The starting design is an antibody Fv that sits against a largely helical surface of an NAD-dependent DNA ligase. Residues are numbered sequentially along each chain.

Target sequence: MDIKELINRRRRQIVLHSYLYYQLNTNIISDHTYDAWCKELAELQQKHPEESGAVEYLCKEFKDFDGSTGFHLGDADHSSHDKAMRLLRYHEKRRGS

Starting design: VH: QVQLVQSGAEVKKPGSSVKVSCKASGYTLTDYQNHWVRQAPGQGLEWIGYIFLVLSSTEYNQKFKDKATITADESTNTAYMELSSLRSEDTAVYYCARLNALGNYWGQGTLVTVSS VL: DIQMTQSPSTLSASVGDRVTITCSASSSVRRFHWYQQKPGKAPKLLIYTISNLASGVPARFSGSGSGTEFTLTISSLQPDDFATYYCHQSSSNPHTFGQGTKVEVK

This is the structural model for those sequences.
Amino acid sequence: MDIKELINRRRRQIVLHSYLYYQLNTNIISDHTYDAWCKELAELQQKHPEESGAVEYLCKEFKDFDGSTGFHLGDADHSSHDKAMRLLRYHEKRRGS
Amino acid sequence: QVQLVQSGAEVKKPGSSVKVSCKASGYTLTDYQNHWVRQAPGQGLEWIGYIFLVLSSTEYNQKFKDKATITADESTNTAYMELSSLRSEDTAVYYCARLNALGNYWGQGTLVTVSS
Amino acid sequence: DIQMTQSPSTLSASVGDRVTITCSASSSVRRFHWYQQKPGKAPKLLIYTISNLASGVPARFSGSGSGTEFTLTISSLQPDDFATYYCHQSSSNPHTFGQGTKVEVK
């Protein structure tokens, strides 16, 4: 997987879990895991500035992303609610089976 | 346009039970935690618990675990809280609420008075 | 359980005053909010996630803090701002509220 694709997937992952945490008051991952993901993405973007700059998804919101907080990301994508519902329903099915 | 409308005030005797309803309109109750919070006369706010239908889950403050039962009916977009074995210290206004940052809505409150 | 302690419990102020209310949590919280309540009414969200103004809330309200220490500030108190204020954490179950701060006419 190229670095641009990886950054794009990590941004989308962080945005979705930021929505769950800050907007729905829930989480399917631990705070520790969420913090680690934020830090890893920030380091990935710093290490690969050209690839990071080429990722269109929320480019303004991630421009100066340092991994320290994701609360503003939780309302950055208007599709997050529908994505969150699909994720929560999938998670509930796996937990129940 | 978003509203949470609760059932009317109740006067109950000690040892009885009461079921308070909370009808949501303008959004789908299933997708959000529906919280219950109480406020005794002249006192602060106390969280009771929530139901979160998308996860088929309920959460309770341990203080209320044997007092309150939270349920919901998706077909009527209505949440319920039943209080059992009522005592005078259960006298309070009971609120249902959606406590999200991008949508914070409270019902008008239901006064439950427990007196002999 | 995370204990939330507000200071002061009661505050006398005049229109135009800068008002500051603090809230201390017994352990670190991230999902921290401020509510306003007037007699006979449900609480109204003012500030969500520490420092974000809720929709329709005047810019004279602001929130700050991190970890265990949080502050609500009203830059110039207006007549509509005499009310009771509650801090709220939703980081950990059970949710907990501060005991309230009543802002009243001096």

The heavy chain's first two CDR loops meet the target helix bearing His81, Met85, Leu88 and Arg89, while its third lies beside target Gln23 and Asn25. The light chain covers target Tyr21, Tyr22 and Phe71, and light-chain Arg30 forms a salt bridge with target Asp35. All structures here are models, and the effects on binding are predicted from them, not measured.

The first variant is heavy-chain Ser56Thr, at a serine that only grazes target Glu92. With this substitution, the modelled complex seems just as tightly bound. Threonine is equally peripheral, so its extra methyl probably has little to press against.

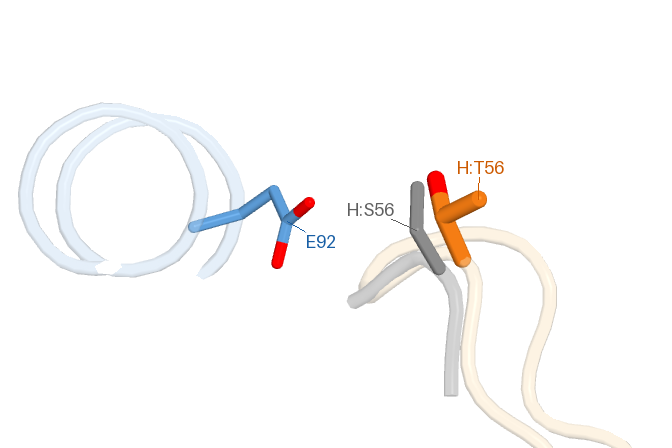
Heavy-chain Ser56Thr beside target Glu92, with the old side chain in gray, the new one in orange and the target's residues in blue. Throughout, dashed lines are the polar contacts of just the one model drawn; the text counts only contacts that most of the models share.

Heavy-chain Asp31His replaces an aspartate that hydrogen-bonds to target His81 and rests against both His81 and Met85. The variant is a comparable predicted binder to the working design. Histidine reproduces these contacts, which suggests that they do not require a negative charge.

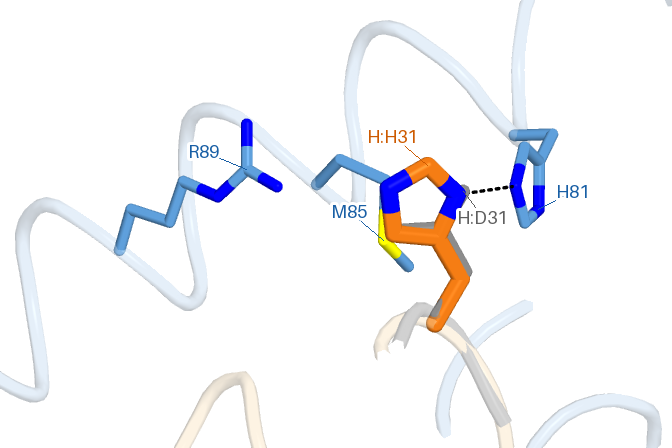
Heavy-chain Asp31His with target His81, Met85 and Arg89.

Next is heavy-chain Leu102Asp, where leucine lies against target Gln23 and Asp75. The resulting binder is predicted to hold the target about as tightly. The leucine's packing disappears and the residue's backbone hydrogen-bonds to Gln23, perhaps an even trade. The leucine stays.

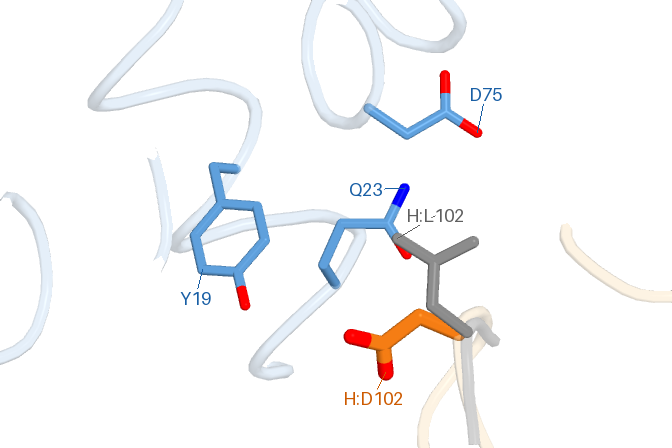
Heavy-chain Leu102Asp with target Tyr19, Gln23 and Asp75.

Heavy-chain Asp31Phe returns to the aspartate on target His81 and Met85. Should the binder carry it, affinity is expected to fall sharply. No reliable binding pose emerges. Phenylalanine cannot form a side-chain hydrogen bond, and its ring may be too bulky here.

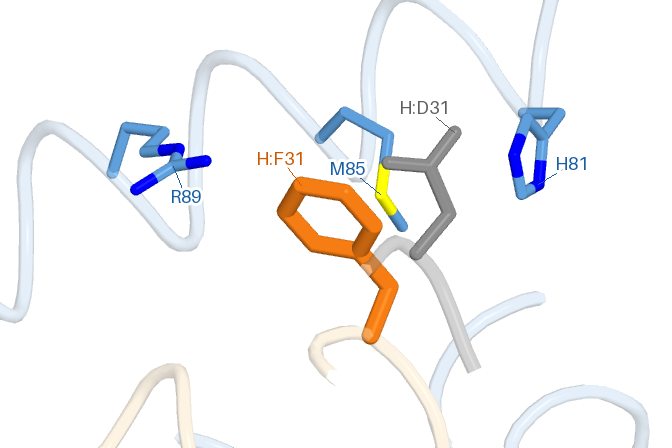
Heavy-chain Asp31Phe with target His81, Met85 and Arg89.

Light-chain Ser90Gly removes a side chain that brushes target Asn25. With glycine, the modelled complex seems as tight as before. The position makes no persistent target contact, and nearby hydrogen bonds rearrange: heavy-chain Leu99 loses its bond to target Asn25, while heavy-chain Gln33 gains one. The serine apparently contributes little.

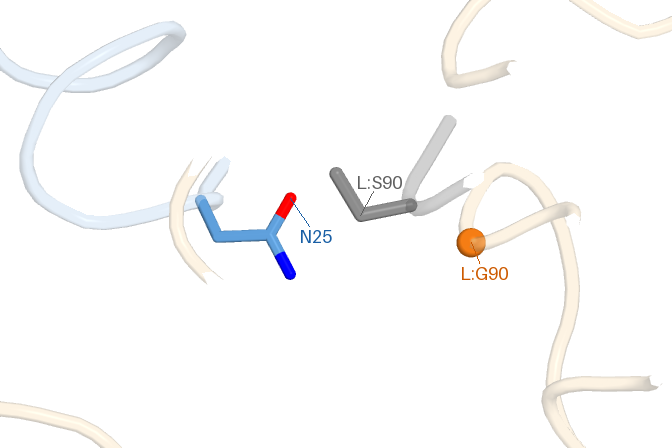
Light-chain Ser90Gly beside target Asn25.

Heavy-chain Asp31Glu lengthens by a methylene the acid that meets target His81 and Met85. This variant is a stronger predicted binder and becomes the working design. Glutamate keeps the aspartate's contacts and adds a salt bridge to target Arg89. The longer reach probably explains the gain, which comes even though heavy-chain Val54 loses touch with target Met85 and the heavy-chain Leu55 backbone gives up a hydrogen bond to target Arg95.

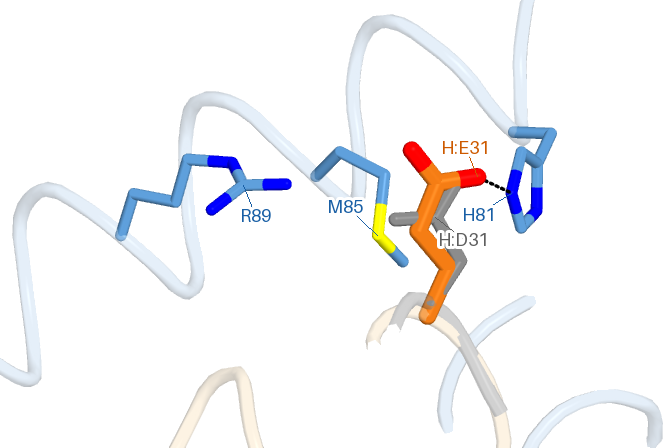
Heavy-chain Asp31Glu with target His81, Met85 and Arg89.

In light-chain Arg31Val, the outgoing arginine hydrogen-bonds to the backbone of target Tyr21 and lies along Tyr21, Tyr22 and Asn25. The variant is predicted to bind as tightly as the working design. Valine retains only the contacts with the tyrosines, suggesting that covering them matters more than the arginine's charge or hydrogen bond.

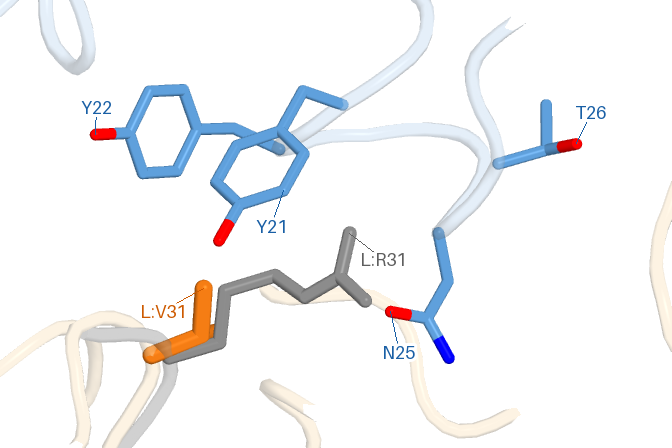
Light-chain Arg31Val with target Tyr21, Tyr22, Asn25 and Thr26.

Light-chain Tyr48Phe takes the hydroxyl from a framework residue that touches target Phe71. Without that group, predicted affinity holds steady. Phenylalanine meets Phe71 too, so the ring is probably what counts.

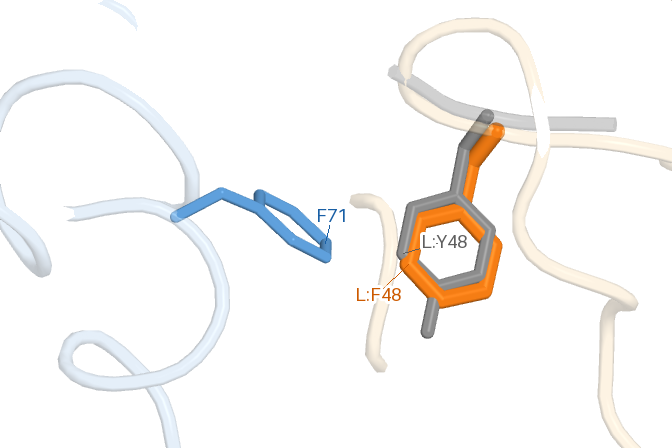
Light-chain Tyr48Phe beside target Phe71.

Heavy-chain Val54Arg alters a valine nestled against target Leu88 and Arg89. With arginine, the complex is predicted to be far more loosely bound, and its pose is uncertain. A long cation plausibly crowds a site suited to a compact nonpolar group and brings like charge toward Arg89.

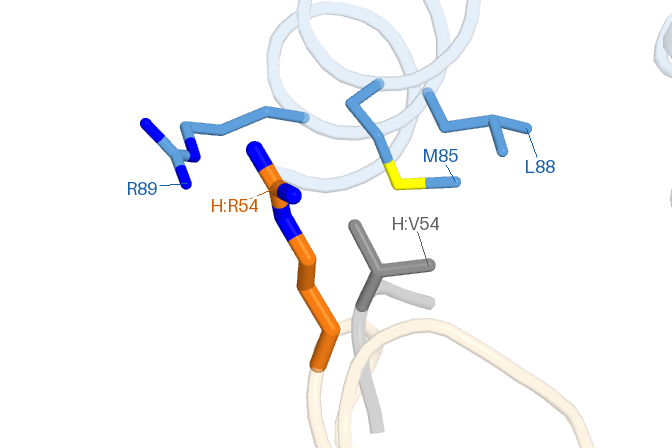
Heavy-chain Val54Arg with target Met85, Leu88 and Arg89.

Light-chain Thr49Ile changes a threonine in contact with target Tyr22 and Phe71. The variant is a comparable binder in the prediction. Isoleucine touches the same rings, while hydrogen bonds around target Asn25 reshuffle. Either branched side chain seems adequate, and threonine is retained.

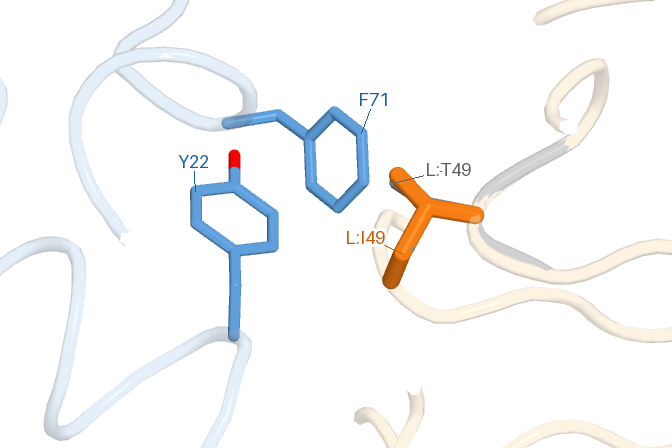
Light-chain Thr49Ile with target Tyr22 and Phe71.

Heavy-chain Glu31Tyr replaces the glutamate that engages target His81, Met85 and Arg89. The result is a much looser predicted binder, with no dependable pose. Tyrosine cannot form the salt bridge, but neither did the tolerated histidine. Taken with phenylalanine, this suggests that a six-membered ring fits poorly, even with a hydrogen-bonding hydroxyl.

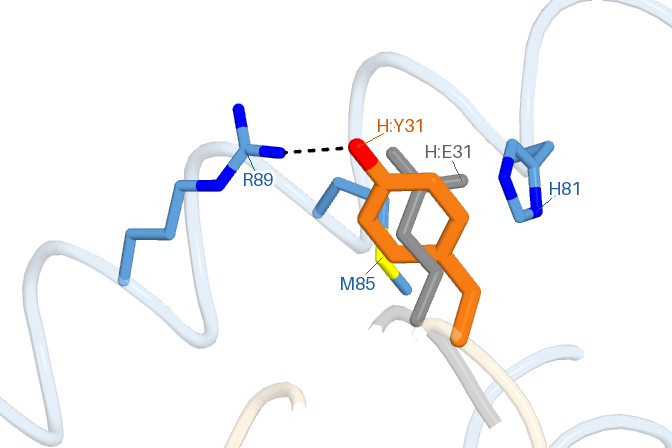
Heavy-chain Glu31Tyr with target His81, Met85 and Arg89.

Light-chain Asn52Trp enlarges a residue that leans on target Phe71. Should the binder carry it, affinity is expected to stay about level. Tryptophan reaches target His72 as well, but the broader contact brings no evident benefit, possibly because it lies at the edge of the interface.

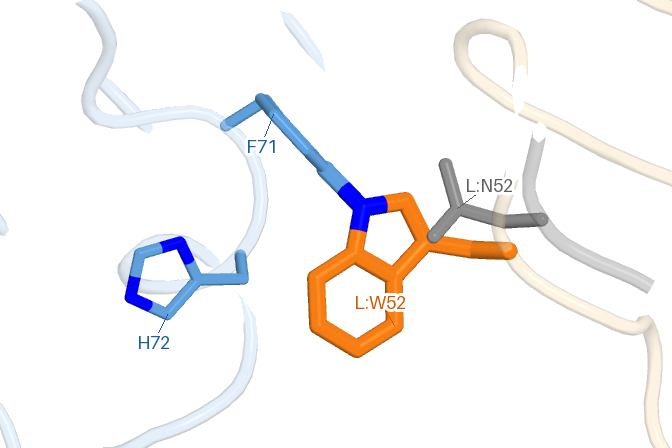
Light-chain Asn52Trp with target Phe71 and His72.

Heavy-chain Gln33Glu turns into an acid the amide that hydrogen-bonds to the backbone of target Asn25. With glutamate, the modelled complex seems more loosely bound. The bond is gone, and the side chain merely skims target Leu24, Asn25 and Thr26. Glutamine can donate a hydrogen bond to a backbone carbonyl whereas a carboxylate cannot, a likely source of the loss.

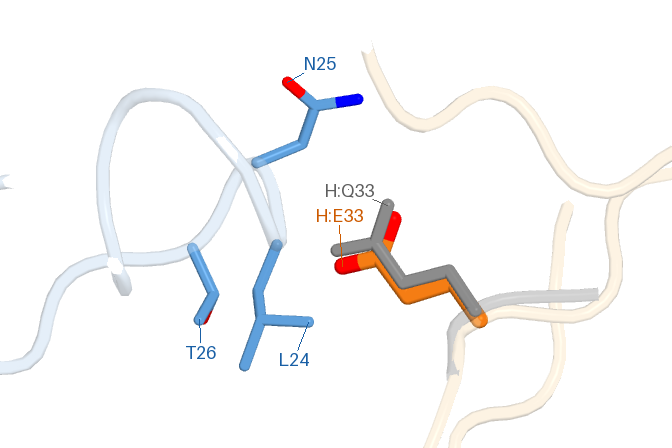
Heavy-chain Gln33Glu with target Leu24, Asn25 and Thr26.

Light-chain Arg31Thr revisits the arginine that spans target Tyr21, Tyr22 and Asn25. This variant is on a par with the working design in predicted binding. Like valine, threonine touches both tyrosines without the hydrogen bond to the Tyr21 backbone, again implying that a short branched residue suffices. Arginine remains in place.

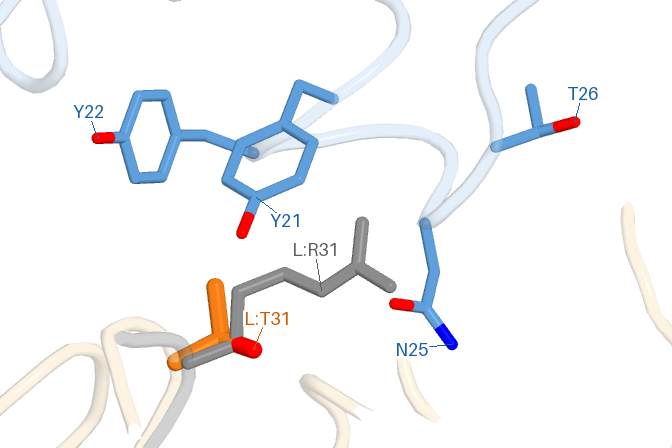
Light-chain Arg31Thr with target Tyr21, Tyr22, Asn25 and Thr26.

Heavy-chain Gln33Arg puts a cation in place of the glutamine bonded to the target Asn25 backbone. The resulting binder is predicted to be far looser. Arginine keeps that bond and also lies against Asn25, so its contacts do not explain the drop. Heavy-chain Leu99 loses its bond to Asn25, but that also happens in variants that fare as well as the working design. Since glutamate is disfavored too, the site may tolerate charge of either sign poorly.

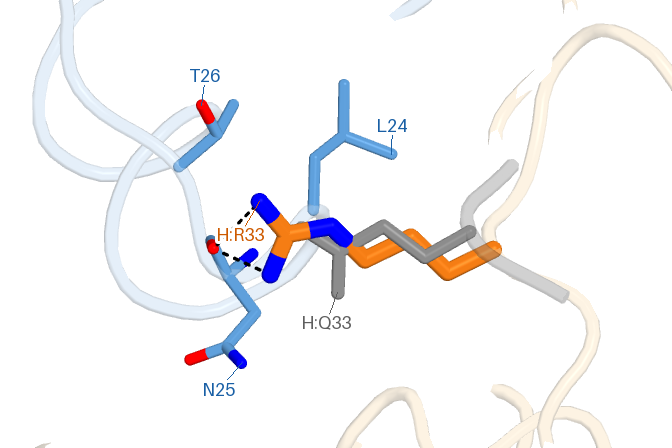
Heavy-chain Gln33Arg with target Leu24, Asn25 and Thr26.

Heavy-chain Leu55Arg exchanges a leucine whose contact is with target Leu88. With arginine there, predicted affinity rises, and the substitution joins the working design. Arginine still lies on Leu88, and it extends to form a salt bridge with target Glu92 and hydrogen bonds to target Thr26 and the Asn27 backbone. Its aliphatic stem can stand in for leucine while its charged tip links the target's helix and loop. These gains apparently outweigh the nearby positive charge of target Arg95 and the loss of contact between heavy-chain Phe52 and target Leu88.

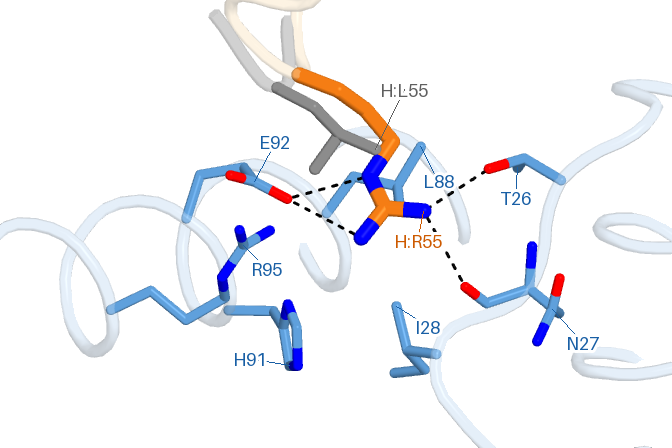
Heavy-chain Leu55Arg with target Thr26, Asn27, Leu88, Glu92 and Arg95.

The best design overall carries heavy-chain Asp31Glu + Leu55Arg. It is predicted to bind far better than the starting design, and its interface is modelled with confidence.

Final design: VH: QVQLVQSGAEVKKPGSSVKVSCKASGYTLTEYQNHWVRQAPGQGLEWIGYIFLVRSSTEYNQKFKDKATITADESTNTAYMELSSLRSEDTAVYYCARLNALGNYWGQGTLVTVSS VL: DIQMTQSPSTLSASVGDRVTITCSASSSVRRFHWYQQKPGKAPKLLIYTISNLASGVPARFSGSGSGTEFTLTISSLQPDDFATYYCHQSSSNPHTFGQGTKVEVK

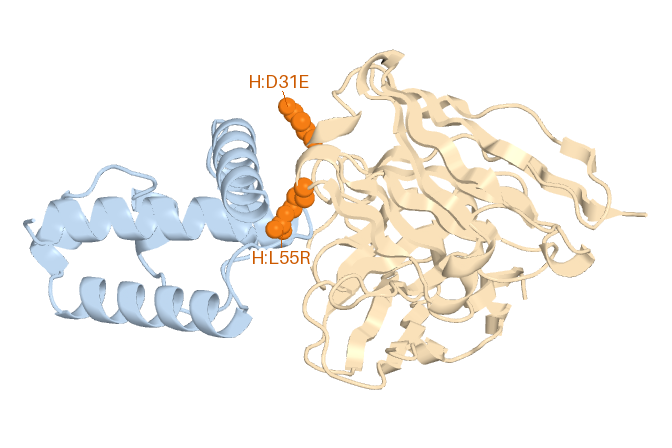
The whole final complex, with the target in pale blue, the binder in pale orange and the side chains that differ from the start as orange spheres.

Against this target, the predictions favor long, charged side chains that preserve existing packing while reaching an opposite charge. Heavy-chain position 31 does best with glutamate, which spans target His81, Met85 and Arg89. Heavy-chain position 55 does better with arginine than leucine, bridging target Glu92 and the Thr26–Asn27 loop. Alongside them, the models favor compact, nonpolar valine at heavy-chain 54, against target Leu88 and Arg89, and neutral glutamine at heavy-chain 33, bonded to the target backbone around Asn25.

The light-chain contacts with target Tyr21, Tyr22 and Phe71 accept varied side chains, with no predicted reward for the added bulk or hydrophobicity tried there. The choices to avoid are all in the heavy chain: phenylalanine or tyrosine at 31, glutamate or arginine at 33, and arginine at 54.